Designing a minibinder against a phage ABA sandwich domain-containing protein

The target is a phage ABA sandwich domain-containing protein from Sinorhizobium terangae; the sequence used here may be only one domain of it.

Target sequence: MSIDVLINELKGLKEGDRGVDRKIARQLGWKRHVENRGTNQNGQPIEKVKWIGAEDGKLPLFTDSLDAAFGLVRIVTGFRLGGVSWGNGEFRAVIGEGLYCTGATPAIALCIAAMTAKRGEDQDEE

The site centers on an exposed strand, G82 to G87. Beside it lie a greasy patch (F70, V73, F79, L81, V94), two arginines (R80 and R92), and a loop from G96 to Y100 that carries an acidic residue, E97.

The binder is an 87-residue minibinder. Starting design: MSEAERLIEEVLNALESELDEADGEAEAVLFGLRDLALLVLKNPNSTHIWFMDKETAERLLKAIAKEFSVRGAVVIDEKGEKTIFER

Folding the sequences together gives this model.
């Protein structure tokens, strides 16, 4: 999935989405690993999901949690330059040399800004 | 133009009408933590939080105060609260 497609998907969100969170993690170069941990008492597989690249192996709630969205900004930009705003029925974010963008929530706006900043850093891919 | 200068320009452009409408009622607090600063600006109808290096945050605060009336601004560093913004 290209980063442009992800940014457009983020702009279309009305609330947090775990599928989009997984796509963000893939853009960071994190890898989803599933380990078989045996079976439960009903004979069903016990599987543990670990995200290789994440600090604690867990997929943050990037699009649903403002704290996780700030974590995303830290990962992508190191908190160099940015901001988030809310009021007047709008949620906006800006990162680095980018323009203000809007999202359905402050967390989503930050995710959009962070992915936009990452796209600029990944210019060599094109 | 530096990344800091572009961010300051974008902020001033994006907030121009909002800050004009605040009519001197905007309030600002700058928090400094080692090499990171948080600048909080509260208008009557909105709240803004910016994060950047301390020097850039002070430049942004001064740019906002120069272009618009700001009722009060407080700078707080790692050592405690310190008020440095006066007309």
């Amino acid at each position: 999935m290209s980063i442009d497609v992800l940014i457009n998907e983020l702009k279309g969100l009305k609330e947090g989405d775990r599928g989009v969170d997984r796509k963000i993690a893939r853009q960071l170069g994190w890898k989803r690993h599933v380990e078989n941990r045996g079976t439960n008492q009903n004979g069903q597989p016990i599987e543990k999901v670990k995200w290789i690249g994440a600090e604690d192996g867990k997929l943050p709630l990037f699009t649903d949690s403002l704290d996780a969205a700030f974590g995303l900004v830290r990962i992508v930009t190191g908190f160099r330059l940015g901001g988030v705003s809310w009021g007047n029925g709008e949620f906006r974010a800006v990162i680095g040399e980018g323009l203000y963008c809007t999202g359905a929530t402050p967390a989503i706006a930050l995710c959009i800004a962070a992915m936009t900043a990452k796209r600029g850093e990944d210019q060599d891919e094109e | 133009m530096s990344e800091a200068e572009r961010l300051i320009e974008e902020v001033l452009n994006a907030l121009e009408s909002e800050l004009d409408e605040a009519d001197g009622e905007a309030e600002a607090v700058l928090f400094g933590l080692r090499d990171l600063a948080l600048l909080v600006l509260k208008n009557p109808n909105s709240t803004h939080i910016w994060f950047m290096d301390k020097e850039t945050a002070e430049r942004l605060l001064k740019a906002i105060a120069k272009e618009f009336s700001v009722r009060g601004a407080v700078v707080i560093d790692e050592k405690g609260e310190k008020t440095i913004f006066e007309r």

Its strand 3 (T47 to F51) pairs with the target's G82 to W86 through backbone H-bonds, and its helix 1 lies over L81, V94 and the 96-100 loop. Nothing here was tested at the bench: the structures, and every shift in binding, are computed. Each mutant is built on the current lead and compared with it.

1. The first mutant is E3K + L15K + T47S. On the binder, E3 forms a salt bridge with the target's R80 and packs against L81, G96 and E97; L15 only grazes R92; T47 pairs with W86 through its backbone and packs on it. If E3K + L15K + T47S is introduced, the predicted verdict for binding is a large impairment. The model finds no reliable docked arrangement, so there are no new contacts to read. One likely factor is charge, since a lysine at 3 would meet R80 with repulsion instead of attraction. The starting design remains the lead.

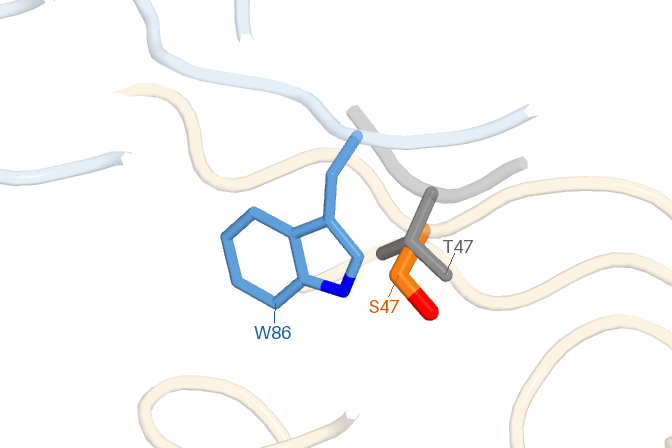
Close-up of T47S beside the target's W86, with the old side chain in gray, the new one in orange and the target's residues in blue. Dashes in these pictures mark polar contacts in a single prediction; the text follows the consensus of the predictions, so the two can differ.

2. Next comes E10D + N45Q + S46L. E10 packs on the target's L99 and Y100 and its side chain H-bonds to the backbone of Y100; N45 makes a backbone-to-backbone H-bond with N88; S46 brushes W86 and G87. Given E10D + N45Q + S46L, the mutant is expected to fall far short of the current lead in binding the target. Again the docking is too uncertain to give contacts. Aspartate keeps the charge of glutamate but is shorter, which may cost it the reach to Y100, though the three mutations can't be separated. The lead is unchanged.

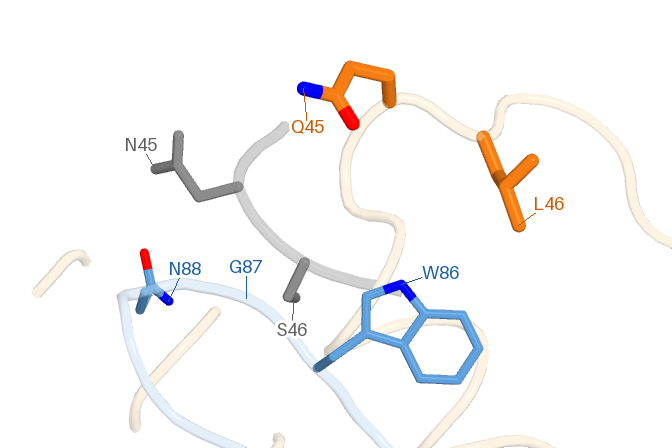
Close-up of N45Q and S46L near the target's W86, G87 and N88, with the mutant laid onto the earlier design's pose.

3. The third mutant carries a single mutation, L7F. L7 sits on helix 1 and packs on the target's L81 and V94. It is predicted binding to the target that is assessed for the L7F mutant, and it binds far more strongly than the current lead. F7 packs on L81, G82 and V94, while E3 loses its packing on G96, V11 on Y100 and M52 on L81. The larger aromatic ring probably covers more of the greasy patch, enough to outweigh those losses. L7F is carried forward as the new lead.

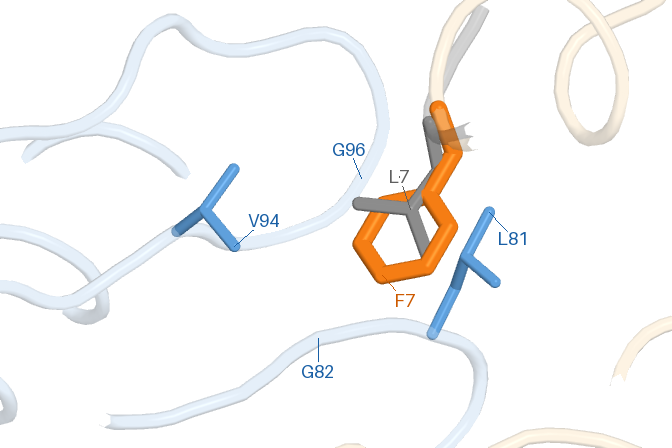
Close-up of L7F with the target's L81, G82, V94 and G96.

4. On that background comes E10N + W50F + M52A. E10 holds L99 and Y100 as before; W50, on strand 3, packs on the target's G83 and H-bonds to Y100; M52 lightly touches F79, R80 and L81. In our computational screen, E10N + W50F + M52A is predicted to weaken binding. N10 now H-bonds to the backbone of G98, F50 merely skims G82, G83 and Y100, A52 makes only light contact, and F7 loses V94. Phenylalanine has no polar group to replace tryptophan's H-bond, which may be part of the cost. The lead stays.

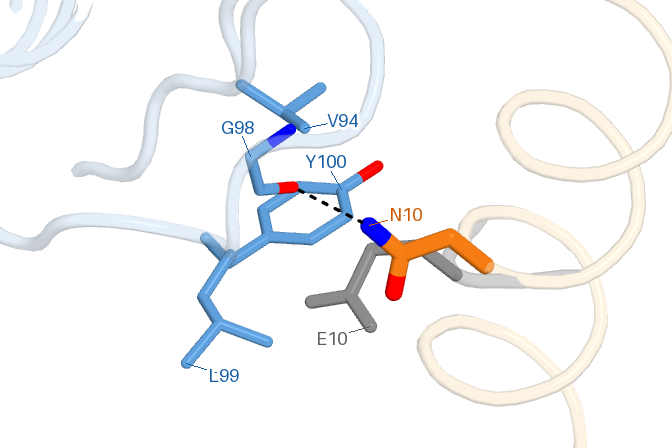
Close-up of E10N with the target's V94, G98, L99 and Y100.

5. T47N + W50Y + A63R follows. T47 and W50 make the W86, G83 and Y100 contacts already described, while A63, on helix 2, has no steady contact with the target. In the T47N + W50Y + A63R mutant, predicted recognition of the target is much poorer than in the current lead. N47 keeps both the backbone pairing and the packing on W86, and R63 still reaches nothing. Y50, however, only grazes G82, G83 and S85, and F7 loses V94 while E10 loses L99 and its H-bond to Y100. The smaller tyrosine may fill the tryptophan's place poorly, but the mutations came together. The lead stands.

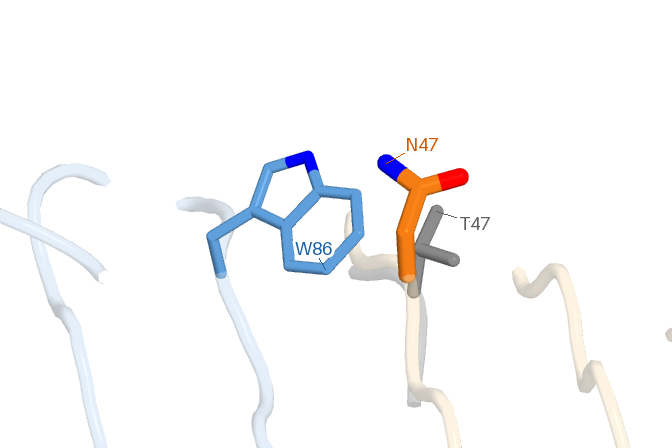
Close-up of T47N beside the target's W86.

6. Here E10N is made alone, replacing the glutamate that packs on L99 and Y100 and H-bonds to the Y100 backbone. According to the structural model, E10N decreases binding to the target. N10 H-bonds to the backbone of E97 and G98 but no longer packs on L99 or Y100. The shorter side chain probably has too little to offer that part of the loop, and new H-bonds don't make up for it. The lead is kept.

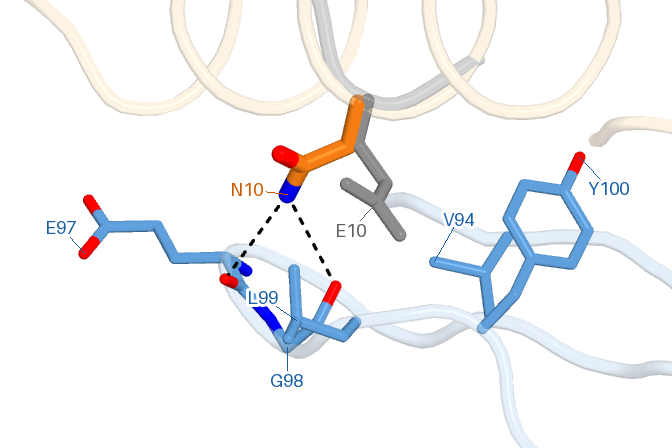
Close-up of E10N with the target's V94, E97, G98, L99 and Y100.

7. The mutant E3D + R6Q + M52Q changes two charged residues on helix 1 and one on strand 3. E3 bridges to R80, R6 packs on the target's E97, and M52 touches F79, R80 and L81 lightly. If E3D + R6Q + M52Q is introduced, the expected verdict for binding is a severe impairment. The predicted complex loses any dependable arrangement. Glutamine has no charge to set against E97, which may contribute, but no single mutation can be blamed. The lead does not change.

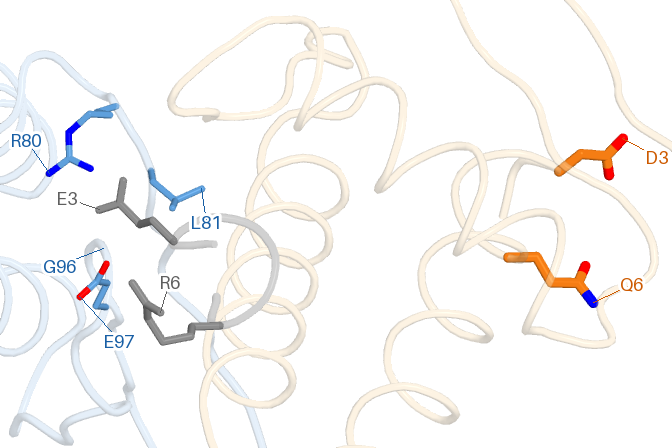
Close-up of E3D and R6Q near the target's R80, L81, G96 and E97, with the mutant laid onto the earlier design's pose.

8. F51N is a single mutation in the middle of the site. F51 packs on F70, V73, F79, L81, G82 and G83, and its backbone H-bonds with that of G82. Given F51N, the mutant is expected to fall far short of the current lead in binding the target. No trustworthy pose survives. The likely reason is that a small polar side chain is a poor replacement for an aromatic ring among greasy residues. The lead remains as it was.

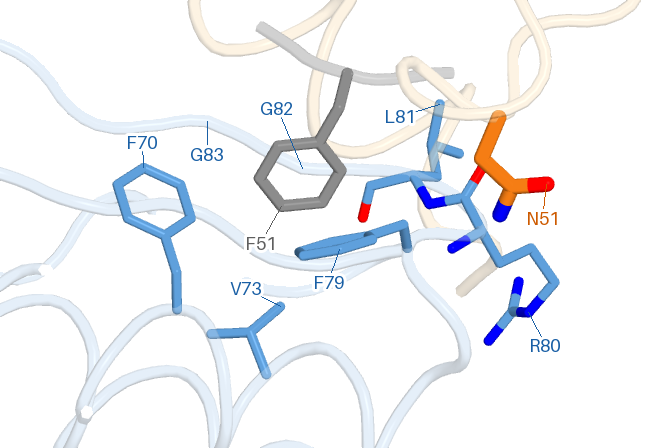
Close-up of F51N among the target's F70, V73, F79, R80, L81, G82 and G83, with the mutant laid onto the earlier design's pose.

9. Next is E18D + L36R + F51W. E18 forms a salt bridge with the target's R92, L36 packs on F79, and F51 fills the greasy patch. It is modelled binding to the target that is assessed for the E18D + L36R + F51W mutant, and it binds more strongly than the current lead. D18 keeps R92 and adds an H-bond to N88; R36 H-bonds to the backbone of F79 and R80 and packs on R80; W51 touches the same residues as F51 did. H48 loses its H-bond to S85. The added polar contacts may explain the gain, though its source can't be assigned to one mutation. All three go into the new lead.

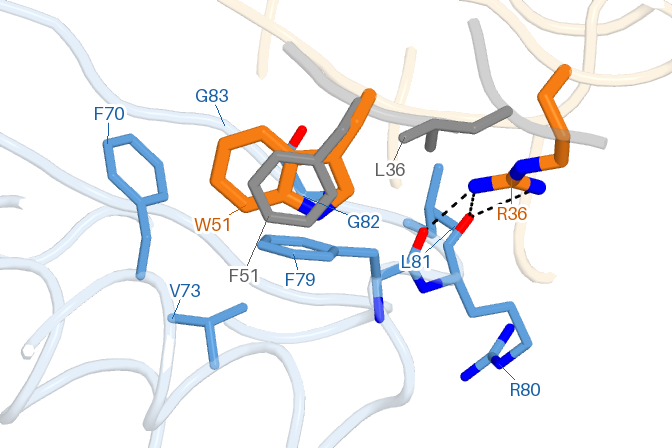
Close-up of L36R and F51W with the target's F70, V73, F79, R80, L81, G82 and G83.

10. A14E + K54A + K62R is built on this lead. A14, on helix 1, packs on Y100; K54 and K62, on helix 2, have no steady contact with the target. In our computational screen, A14E + K54A + K62R is predicted to weaken binding. E14 packs on R92 and Y100 and forms a salt bridge with R92, while A54 and R62 still touch nothing steadily. W51 gains an H-bond to the backbone of R80 and R36 loses its own there. These contacts don't explain the decline. The lead is retained.

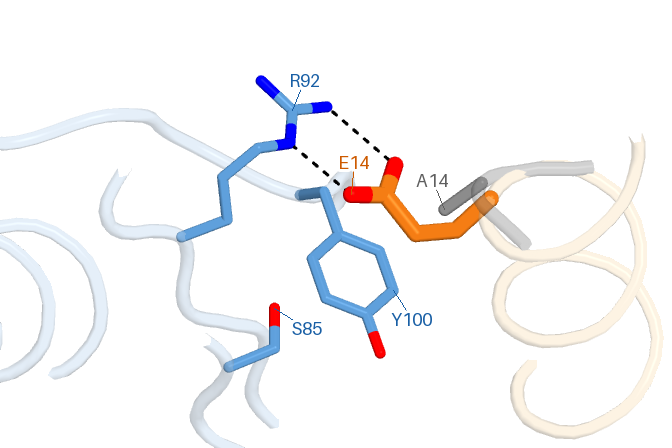
Close-up of A14E with the target's S85, R92 and Y100.

11. F7V + R36E + W51S alters three contact residues at once: F7 on L81, G82 and V94; R36 on F79 and R80; and W51 across the greasy patch. In the F7V + R36E + W51S mutant, predicted recognition of the target is far poorer than in the current lead. The model can't place the binder with any confidence. Losing two large aromatic side chains from a greasy surface is a plausible cause, with the share of each unknown. The lead holds.

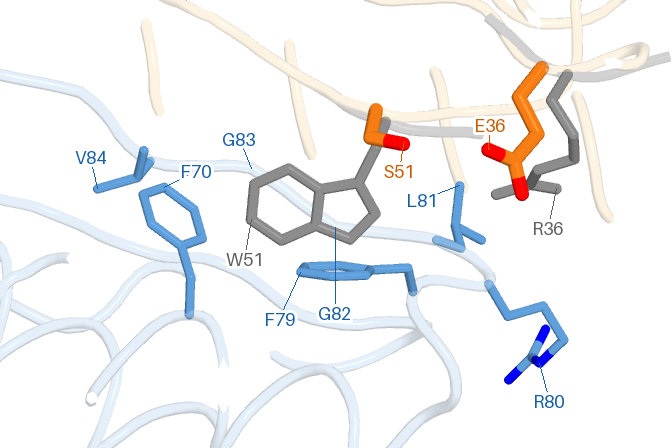
Close-up of R36E and W51S near the target's F70, F79, R80, L81, G82, G83 and V84, with the mutant laid onto the earlier design's pose.

12. T47V is tested alone, at the strand 3 position that pairs with W86 and packs on it. According to the structural model, T47V leaves binding to the target about the same. V47 keeps both contacts. The H-bond belongs to the backbone, so it probably tolerates this exchange of two side chains of similar size. T47 stays in the lead.

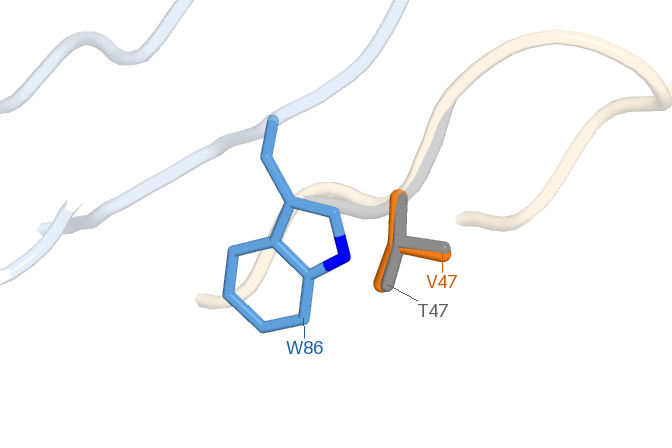
Close-up of T47V beside the target's W86.

13. A14E returns, this time by itself, in place of the alanine that packs on Y100. If A14E is introduced, the predicted verdict for binding is essentially no change. E14 packs on R92 and Y100 and forms a salt bridge with R92, but D18 loses its own salt bridge with that arginine. One charge pair seems to be traded for another. A14E alone therefore doesn't account for the decline of A14E + K54A + K62R. The lead keeps A14.

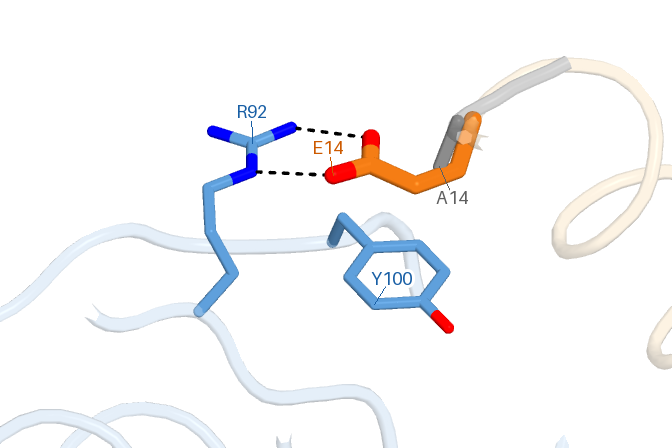
Close-up of A14E with the target's R92 and Y100.

14. The mutant E3Y + N45L + W51L replaces the residue that bridges to R80, the loop residue whose backbone pairs with N88, and the tryptophan on the greasy patch. Given E3Y + N45L + W51L, the mutant is expected to fall far short of the current lead in binding the target. No well-defined complex emerges. Leucine is greasy but smaller than tryptophan and not aromatic, so it may cover too little of the patch; the other two mutations could matter as well. The lead is unaltered.

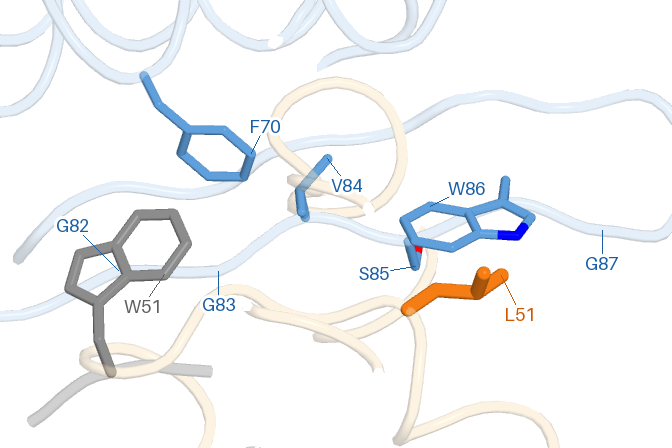
Close-up of W51L near the target's F70, G82, G83, V84, S85, W86 and G87, with the mutant laid onto the earlier design's pose.

15. F7M + E10K + V11L changes three neighbors on helix 1: F7 on L81, G82 and V94; E10 on L99 and Y100; and V11, which just brushes Y100. It is computed binding to the target that is assessed for the F7M + E10K + V11L mutant, and it binds far less strongly than the current lead. M7 packs on L81 and G96 only. K10 H-bonds to the backbone of G96 and G98 and packs on Y100, and L11 skims V94 and Y100. W51 gains packing on L110 and an H-bond to the backbone of R80, and H48 an H-bond to S85, but R36 loses the R80 backbone and W50 its H-bond to Y100. Methionine lacks the aromatic ring that suits position 7, a possible part of the cause. The lead stays in place.

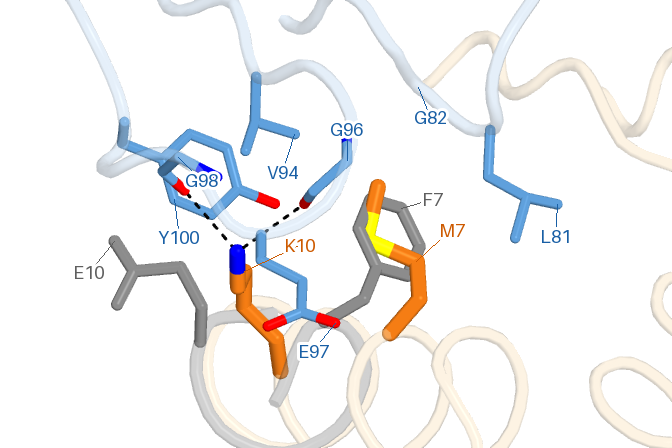
Close-up of F7M and E10K with the target's L81, G82, V94, G96, E97, G98 and Y100.

16. N45G strips the side chain from the loop residue that pairs with N88. In our computational screen, N45G is predicted to leave binding about unchanged. G45 makes the same backbone-to-backbone H-bond, which fits a contact that never depended on the asparagine side chain. The lead keeps N45.

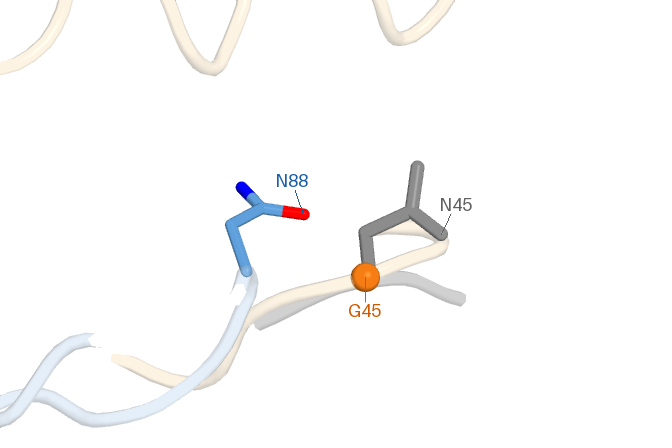
Close-up of N45G beside the target's N88.

17. E10V is another single mutation at the residue facing L99 and Y100. In the E10V mutant, predicted recognition of the target is poorer than in the current lead. V10 still packs on Y100 but loses L99 and the H-bond to the Y100 backbone. Elsewhere H48 gains an H-bond to S85, and W51 gains one to the backbone of R80 as R36 loses its own. Valine's short, nonpolar side chain can't H-bond, which probably matters here. E10 remains in the lead.

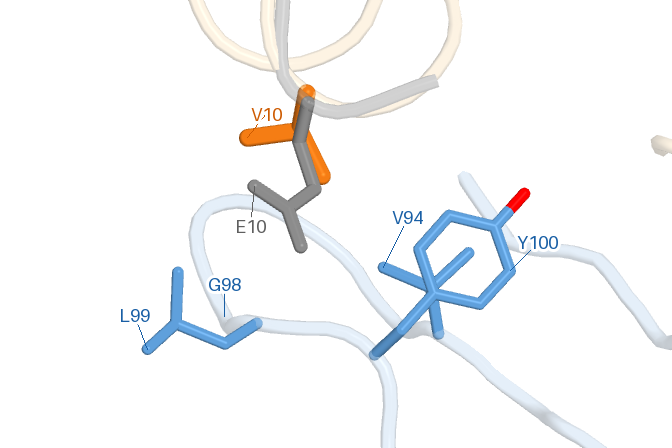
Close-up of E10V with the target's V94, G98, L99 and Y100.

18. E3D + I49A + D53N touches helix 1 and strand 3. E3 bridges to R80, I49 packs on W86 while its backbone pairs with V84, and D53 lightly touches R80. According to the structural model, E3D + I49A + D53N sharply decreases binding to the target. The predicted pose is too unsure to read. Alanine offers W86 much less surface than isoleucine, a possible contributor among the three. The lead is not replaced.

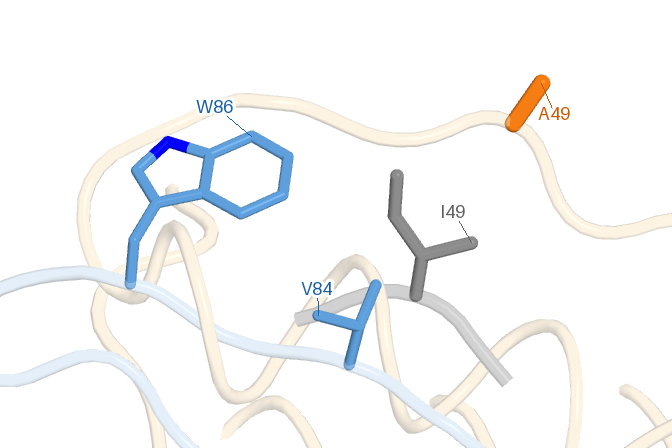
Close-up of I49A near the target's V84 and W86, with the mutant laid onto the earlier design's pose.

19. The last mutant is E3R + E10D + R36K, at three positions that hold R80, Y100 and the backbone of F79 and R80. If E3R + E10D + R36K is introduced, the predicted verdict for binding is impairment. R3 packs on L81 and E97 and forms a salt bridge with E97, but the one to R80 is gone. D10 barely reaches G98 and Y100, and K36 has no steady contact. W51 gains an H-bond to the backbone of R80, and M52 packs on L81. Part of the cost may be that arginine at 3 repels R80. The lead stands as the overall best.

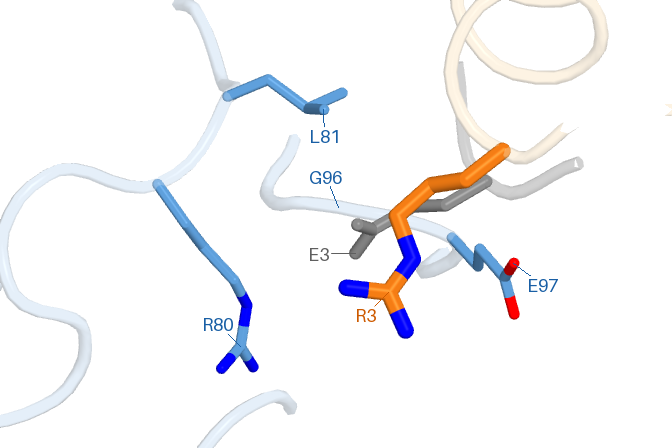
Close-up of E3R with the target's R80, L81, G96 and E97.

The best design thus carries L7F, E18D, L36R and F51W, and is predicted to bind far better than the starting design. Final design: MSEAERFIEEVLNALESDLDEADGEAEAVLFGLRDRALLVLKNPNSTHIWWMDKETAERLLKAIAKEFSVRGAVVIDEKGEKTIFER

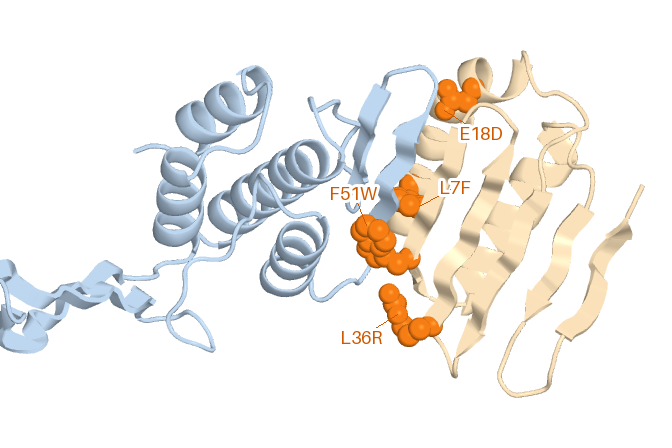
The whole final complex, with the target in pale blue, the binder in pale orange and the side chains that differ from the start shown as orange spheres.

What does this target want from a binder? Above all, the predictions favor large aromatic side chains against its greasy patch. At position 51 phenylalanine and tryptophan both serve; asparagine alone is heavily penalized, and serine and leucine appear only in mutants that fail badly. At position 7 phenylalanine is clearly favored over leucine, while valine and methionine occur only in losing combinations. Tryptophan at 50 also looks worth keeping, though phenylalanine and tyrosine were tried only alongside other mutations.

Position 10 wants glutamate, long enough to pack on L99 and Y100 and able to H-bond. Asparagine and valine each weaken predicted binding on their own, and aspartate and lysine fare no better in combination. Around the arginines, acidic residues suit best: glutamate at 3 facing R80, and aspartate at 18 facing R92. Every replacement of E3 sits in a losing mutant, but never alone, so its own weight is uncertain. Arginine at 36 came in with a winning combination, and glutamate and lysine there only with losing ones.

The edge strand needs backbone pairing more than particular side chains at its margin: valine at 47 and glycine at 45 change little. Isoleucine at 49 is best left alone, given the one failed combination containing alanine. Position 14 accepts alanine or glutamate equally. The things to avoid are small or polar side chains on the greasy patch, shortened side chains at position 10, and positive charge at position 3 beside R80.